# Shaping a nanobody against a Methanoregula fasciclin protein

The target was a Beta-Ig-H3/fasciclin protein from Methanoregula, possibly a single domain of it. Its binding site centred on a helix near the N terminus and the loop leading into it. All structures and binding outcomes described here were computed, and none was measured in an experiment.

Target sequence: MPSATGSATIAETLEADGRFSHFIQSIRAAGLYPVLAGKGPLTVCAPTDAAFGLLPRETLAALTGDPQGRLLRVLQYHILYGNLPCSTIKKLNFPKTRLGITVEITEKDGVVLFGGAPVNVPNIACTNGMIHGIGRVVIPR

Starting nanobody: DVQLVESGGGLVQPGGSLRLSCAASESISSFKFMAWYRQGPGEQRELVAVIFKDGRLFYADSVKGRFTISRDNAKNMVYLLMSNLRPEDTAVYYCNRRANGPWGQGTQVTVSS

Backbone model:
């Protein structure tokens, strides 16, 4: 029953929203669309188009030029398991990402920071999980 | 690309109703979704409602229970029935099958006392 928590999958919601066009394009290029359209539950901390605009030109070029390598790694780093609203995420310190390594969760002035990136569009509910829009692309180490 | 023409906007009092129409230049039956977006004064364009190919519906929280999206594939039309309108619904309304354009001229909805 998706009406109270969302009526569309994460993939469908990212496509229709309009604030995540670079992210969903990257998801497609890296072959992750079926993951975000699948059963879940997942939580996707999706950089907004403004967040992509903050990437250095060279970094963006390196990612887009390597969709099955570097881009795939970065995108998987933005995916957590479970249906995690911000109220739950802020209680985690180092949740494991789909990349298999952890990301640090902190909070500054009431705003959750995902790997240092502010969650500025929180709690977008989907049938297979949750989207949080974030203000920077987070590059795993 | 597909041409989309929005119509049906106007000036209404709070609590009023309007029905917006979106005429497409080609068949909409194969599109993954059709959606309505709106842009208020000085604001970014935001998603209002979606109708997916399989008939599932999505509404932004701010309009849920007041707005209804529908479509007529035979006429290549998408509609937005807006009820119980509020001043904050004042915006230019756009339809699209893609969240990032291209955009038509839109149709102005103004809700004022």
């Amino acid at each position: 029953m998706p009406s109270a928590t969302g009526s569309a999958t994460i993939a469908e919601t990212l496509e229709a929203d309009g604030r995540f066009s670079h992210f969903i394009q990257s998801i497609r290029a890296a072959g992750l669309y079926p993951v975000l359209a699948g059963k879940g539950p997942l939580t996707v901390c999706a950089p907004t188009d403004a967040a992509f605009g903050l990437l250095p030109r060279e970094t963006l070029a390196a990612l887009t030029g390597d969709p099955q390598g570097r881009l795939l790694r970065v995108l998987q780093y933005h995916i957590l398991y479970g249906n995690l609203p911000c109220s739950t995420i802020k209680k985690l310190n180092f949740p494991k990402t789909r990349l298999g390594i952890t990301v640090e969760i902190t909070e500054k002035d009431g705003v959750v920071l995902f790997g240092g990136a502010p969650v500025n569009v929180p709690n977008i509910a989907c049938t297979n999980g949750m989207i949080h829009g974030i203000g920077r692309v987070v590059i795993p180490r | 690309d597909v041409q989309l023409v929005e119509s049906g906007g106007g000036l209404v009092q709070p609590g009023g109703s309007l029905r917006l129409s979106c005429a497409a230049s080609e068949s909409i039956s194969s599109f993954k979704f059709m959606a309505w977006y709106r842009q208020g004064p000085g604001e970014q364009r935001e998603l209002v409602a979606v109708i997916f190919k399989d008939g599932r519906l999505f509404y932004a929280d701010s309009v849920k229970g007041r707005f209804t999206i529908s479509r007529d594939n035979a006429k290549n039309m998408v509609y937005l029935l807006m009820s119980n309108l509020r001043p904050e619904d004042t915006a230019v309304y756009y339809c699209n099958r893609r969240a990032n354009g291209p955009w038509g001229q839109g149709t102005q909805v103004t809700v004022s006392s």

Residues are numbered sequentially along each chain, not by an antibody scheme. In the starting model, binder residues F33, L47, V50 and A99 surrounded A16 of the target helix, while binder Y37 hydrogen-bonded to its backbone. Target E12 and E15 formed salt bridges with binder R56 and K32, respectively. Each design was made from, and compared with, the reference: the best design up to that point.

## CDR1 and CDR3 at the helix

Design 1, F33L+N100S, was predicted to bind much more weakly than the starting nanobody. Binder F33 had rested against target E15 and A16, and binder N100 had hydrogen-bonded to target S21. The variant could not be placed reliably. Losing the ring or shortening the polar side chain could have been responsible.

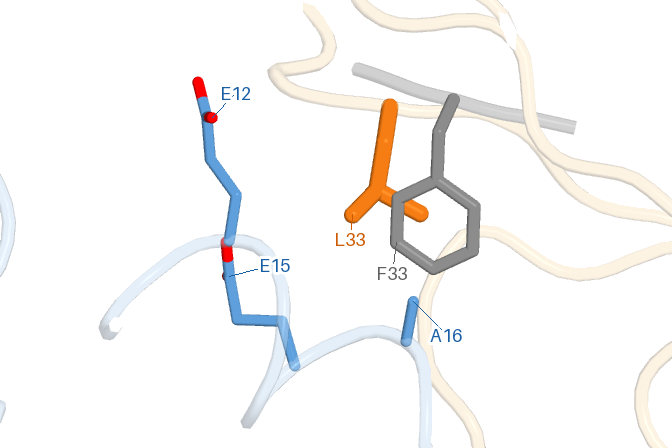
F33L beside target E12, E15 and A16, with the old side chain gray, the new one orange and target residues blue. Dashes in these pictures mark polar contacts in a single prediction; some don't hold up in repeat predictions, and the text doesn't count them.

## CDR2 between loop and helix

Design 2 introduced F58R and was predicted to bind more tightly, becoming the reference. The phenylalanine had lain against target S7, whereas the arginine packed against target T13 and hydrogen-bonded to the backbone of target A125. Its length and polar tip probably let it engage a strand that the ring could not.

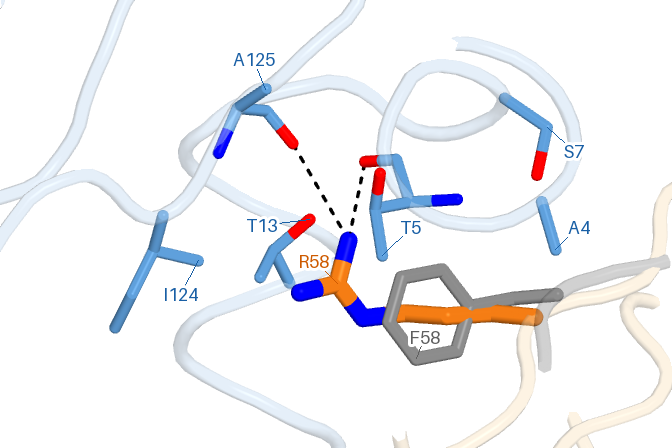
F58R among target S7, T13, I124 and A125.

With F52M, design 3 was predicted to bind far more weakly. Binder F52 had covered target A8 and E12, and no dependable complex emerged with methionine. A flexible chain, although hydrophobic, may have been a poor substitute for a flat ring.

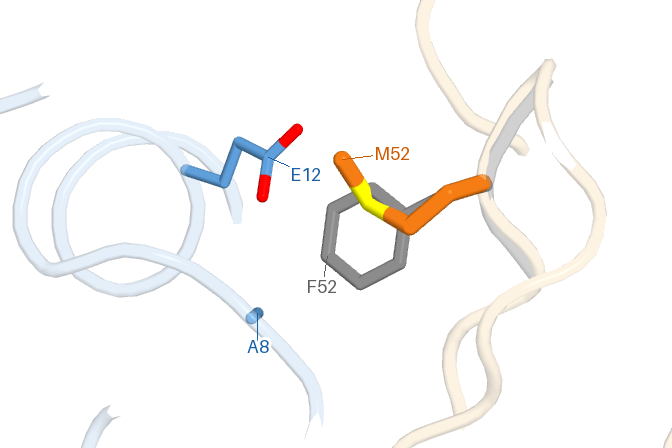
F52M laid onto the earlier pose, beside target A8 and E12.

Design 4 combined F52Y+L57A. Predicted binding was tighter, and both edits were carried forward. Binder Y52 kept the packing against target A8 and E12 and added a hydrogen bond to the E12 backbone. Binder residue 57 bonded to target S7 through its main chain, which alanine preserved. The new hydroxyl was a plausible contributor, but neither edit was tested alone.

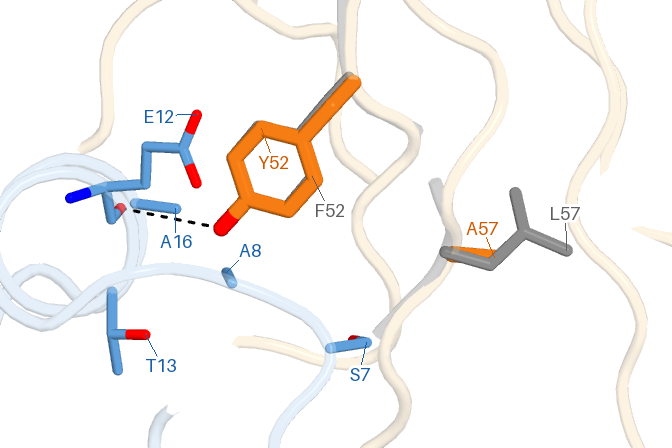
F52Y+L57A near target S7, A8 and E12.

## Around target E15 and A16

Much weaker binding was predicted for design 5, K32H+Y59V. Binder K32 had made a salt bridge with target E15 and a hydrogen bond to target Y33, while binder Y59 had only grazed target P2. The variant had no trustworthy placement. The shorter, mostly neutral histidine may have failed to replace lysine, although an effect of Y59V could not be excluded.

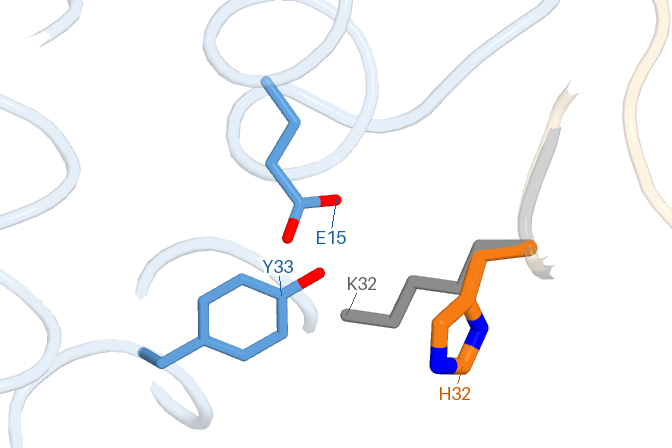
K32H laid onto the earlier pose, with target E15 and Y33.

Design 6, F33V+A99V, was predicted to bind much more weakly. Both original binder residues had touched target A16, and F33 had also met target E15. Shrinking one side chain and enlarging the other may have spoiled their fit, but the model was too uncertain to show new contacts.

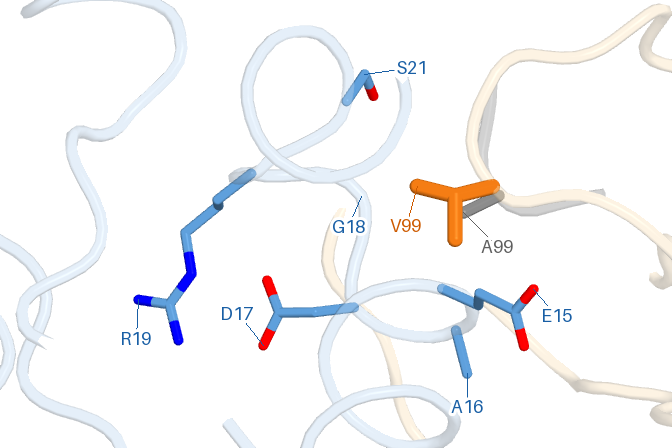
A99V laid onto the earlier pose, near target E15, A16, D17 and G18.

The single edit V50I left design 7 with far weaker predicted binding. Binder V50 had sat against target A16, and the variant found no convincing binding position. Isoleucine adds just one methylene group, which suggested little spare room at this contact.

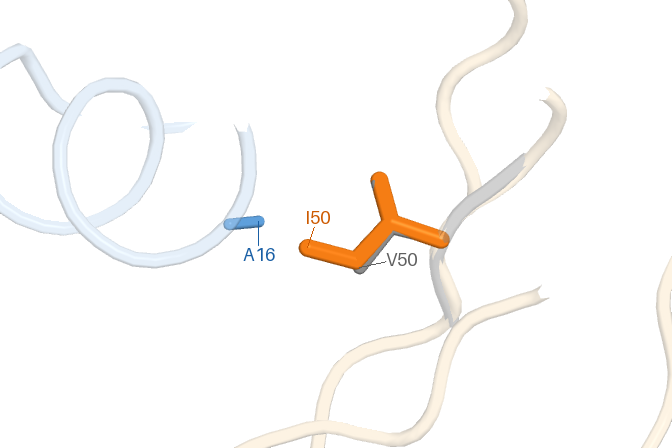
V50I laid onto the earlier pose, next to target A16.

## Around target S7 and E12

Design 8 carried R56M and was predicted to bind much more weakly. Binder R56 had linked two parts of the target, hydrogen-bonding to the S7 backbone and forming a salt bridge with E12. Methionine has neither the charge nor the side-chain donors for this role, a likely reason that no reliable arrangement emerged.

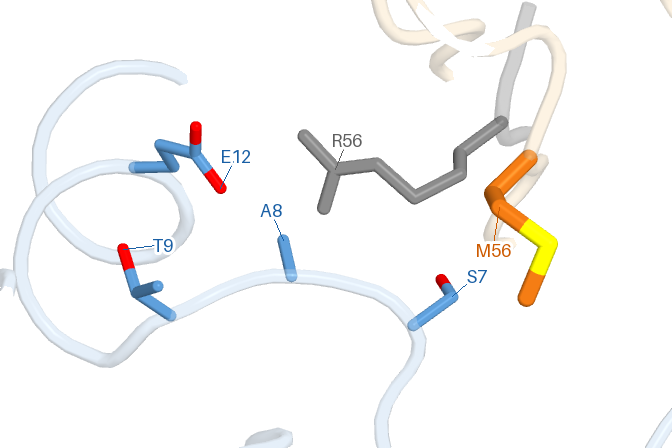
R56M beside target S7, A8, T9 and E12.

For design 9, S30K+Y52W, tighter binding was predicted, and it became the reference. Binder position 30 made no lasting target contact before or after. Binder W52 still packed against target A8 and E12 but lacked the tyrosine's hydrogen bond, and binder L47 gained contact with target D17. That hydrogen bond therefore appeared dispensable. The broader ring may have covered the helix better, though its effect was not separated from that of S30K.

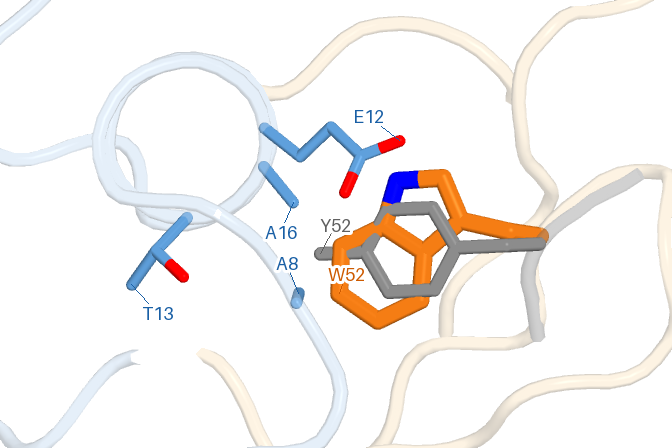
Y52W against target A8, E12, T13 and A16.

## CDR2 and CDR3 across the helix

Design 10, A57L+A99R, was predicted to bind far more weakly. Binder L57 retained the main-chain bond to target S7, while binder R99 lay against target G18 instead of A16. Because earlier references had accommodated leucine at 57, replacing the small alanine at 99 seemed the likelier cause.

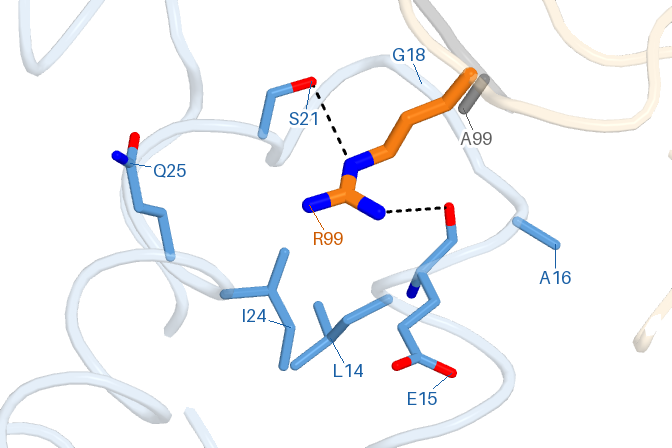
A99R near target E15, A16, G18 and S21.

Pairing W52K+A99W in design 11 greatly weakened predicted binding. The edits removed the ring over target A8 and E12 and put a bulky one where alanine had met target A16. Either could have disrupted the fit, and the new contacts could not be established.

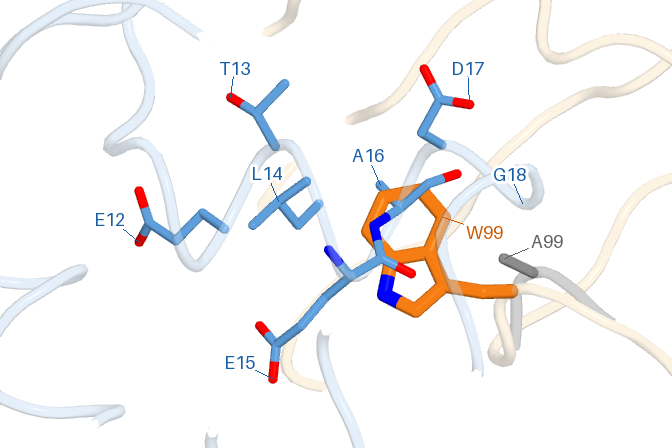
A99W laid onto the earlier pose, alongside target E12 through G18.

## The flanks of the site

Design 12, R58H, was predicted to bind more weakly. In the reference, binder R58 packed against target T5 and T13 and bonded to the backbone of target A125. Histidine instead hydrogen-bonded to target S7, which apparently did not make up for its shorter reach.

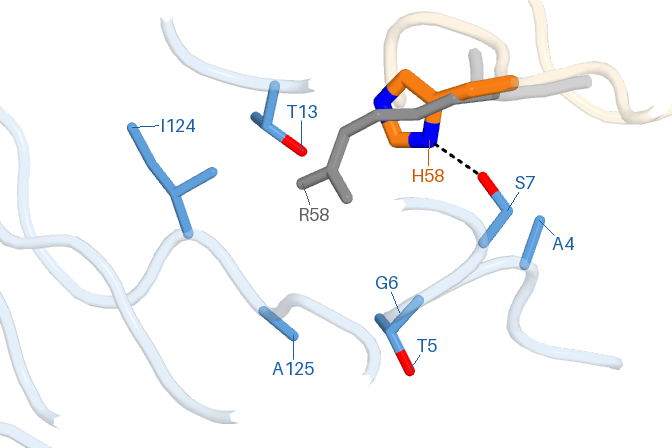
R58H among target T5, S7, T13 and A125.

Weaker binding was predicted for K32R+R58Y, design 13. Binder R32 kept the salt bridge to target E15 and packed against it, but lost the bond to target Y33 and remained near the like charge of target R28. Binder Y58 only brushed target S7, giving up the arginine's contacts, and binder L47 lost its contact with target D17. Either edit could have accounted for the decline.

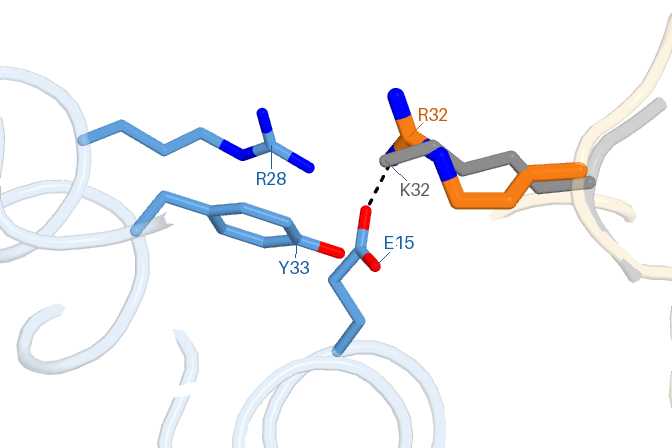
K32R with target E15, R28 and Y33.

Design 14 joined R56Y+A99N and was predicted to bind much more weakly. Tyrosine removed the charge that had paired with target E12, while asparagine put a larger, polar group where alanine had touched target A16. With no credible model of the complex, both remained possible causes.

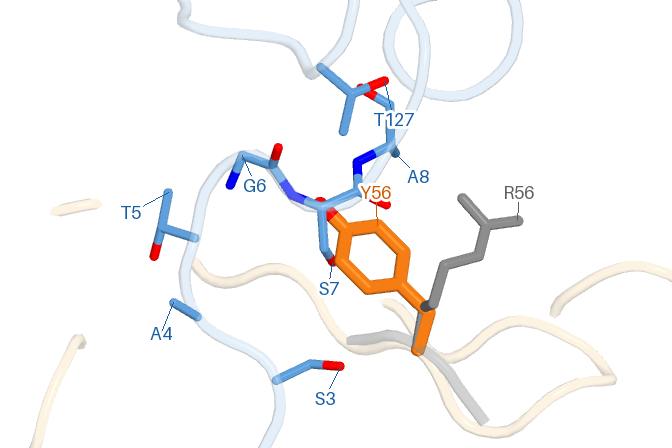
R56Y laid onto the earlier pose, near target T5, G6, S7 and A8.

## CDR1 on the helix face

Design 15 contained F33V alone, and its predicted binding was far weaker. The ring that had covered target E15 and A16 was gone, and the binder's position became uncertain. Valine was probably too small to span that surface. Since this edit sufficed for a large loss, design 6 offered no separate evidence against A99V.

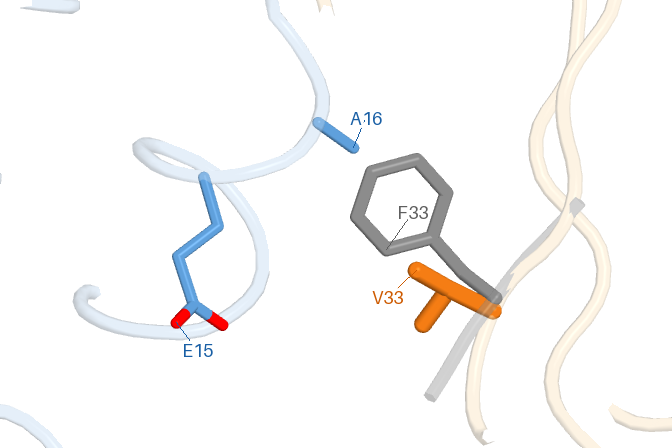
F33V laid onto the earlier pose, beside target E15 and A16.

## The whole interface

The best design overall was design 9, which carried S30K+F52W+L57A+F58R relative to the starting nanobody and was predicted to bind much more tightly than it. Its interface was modelled with confidence.

Final sequence: DVQLVESGGGLVQPGGSLRLSCAASESISKFKFMAWYRQGPGEQRELVAVIWKDGRARYADSVKGRFTISRDNAKNMVYLLMSNLRPEDTAVYYCNRRANGPWGQGTQVTVSS

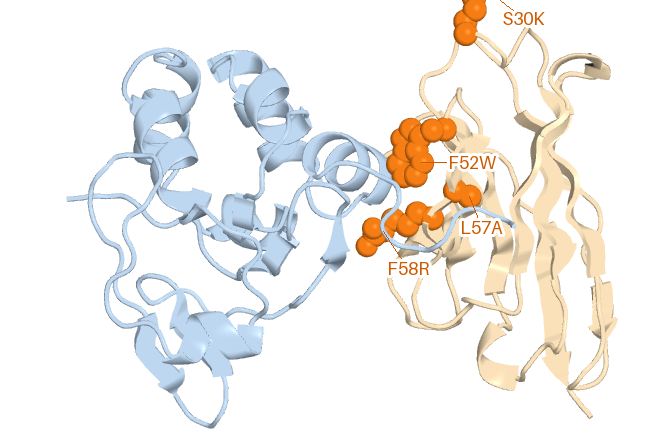
The final complex, with the target pale blue, the binder pale orange and side chains that differ from the start as orange spheres.

The predictions favored a close nonpolar fit around target A16, supplied by binder F33, V50 and A99, with framework Y37 bonding to the A16 backbone and L47 touching target D17. At binder position 52 they favored an aromatic ring over target A8 and E12, with tryptophan in the best design. Long, basic binder side chains suited the flanks: K32 for target E15 and Y33, R56 for target S7 and E12, and R58 for target T5, T13 and the A125 backbone. Binder position 57 made its contact through the main chain, so alanine was enough.

The clearest changes to avoid, each predicted to weaken binding on its own, were shrinking binder F33 to valine, enlarging V50 to isoleucine, putting methionine at 52 or 56, and shortening R58 to histidine. Replacing K32 or enlarging A99 also looked unfavorable, although that evidence came only from paired edits.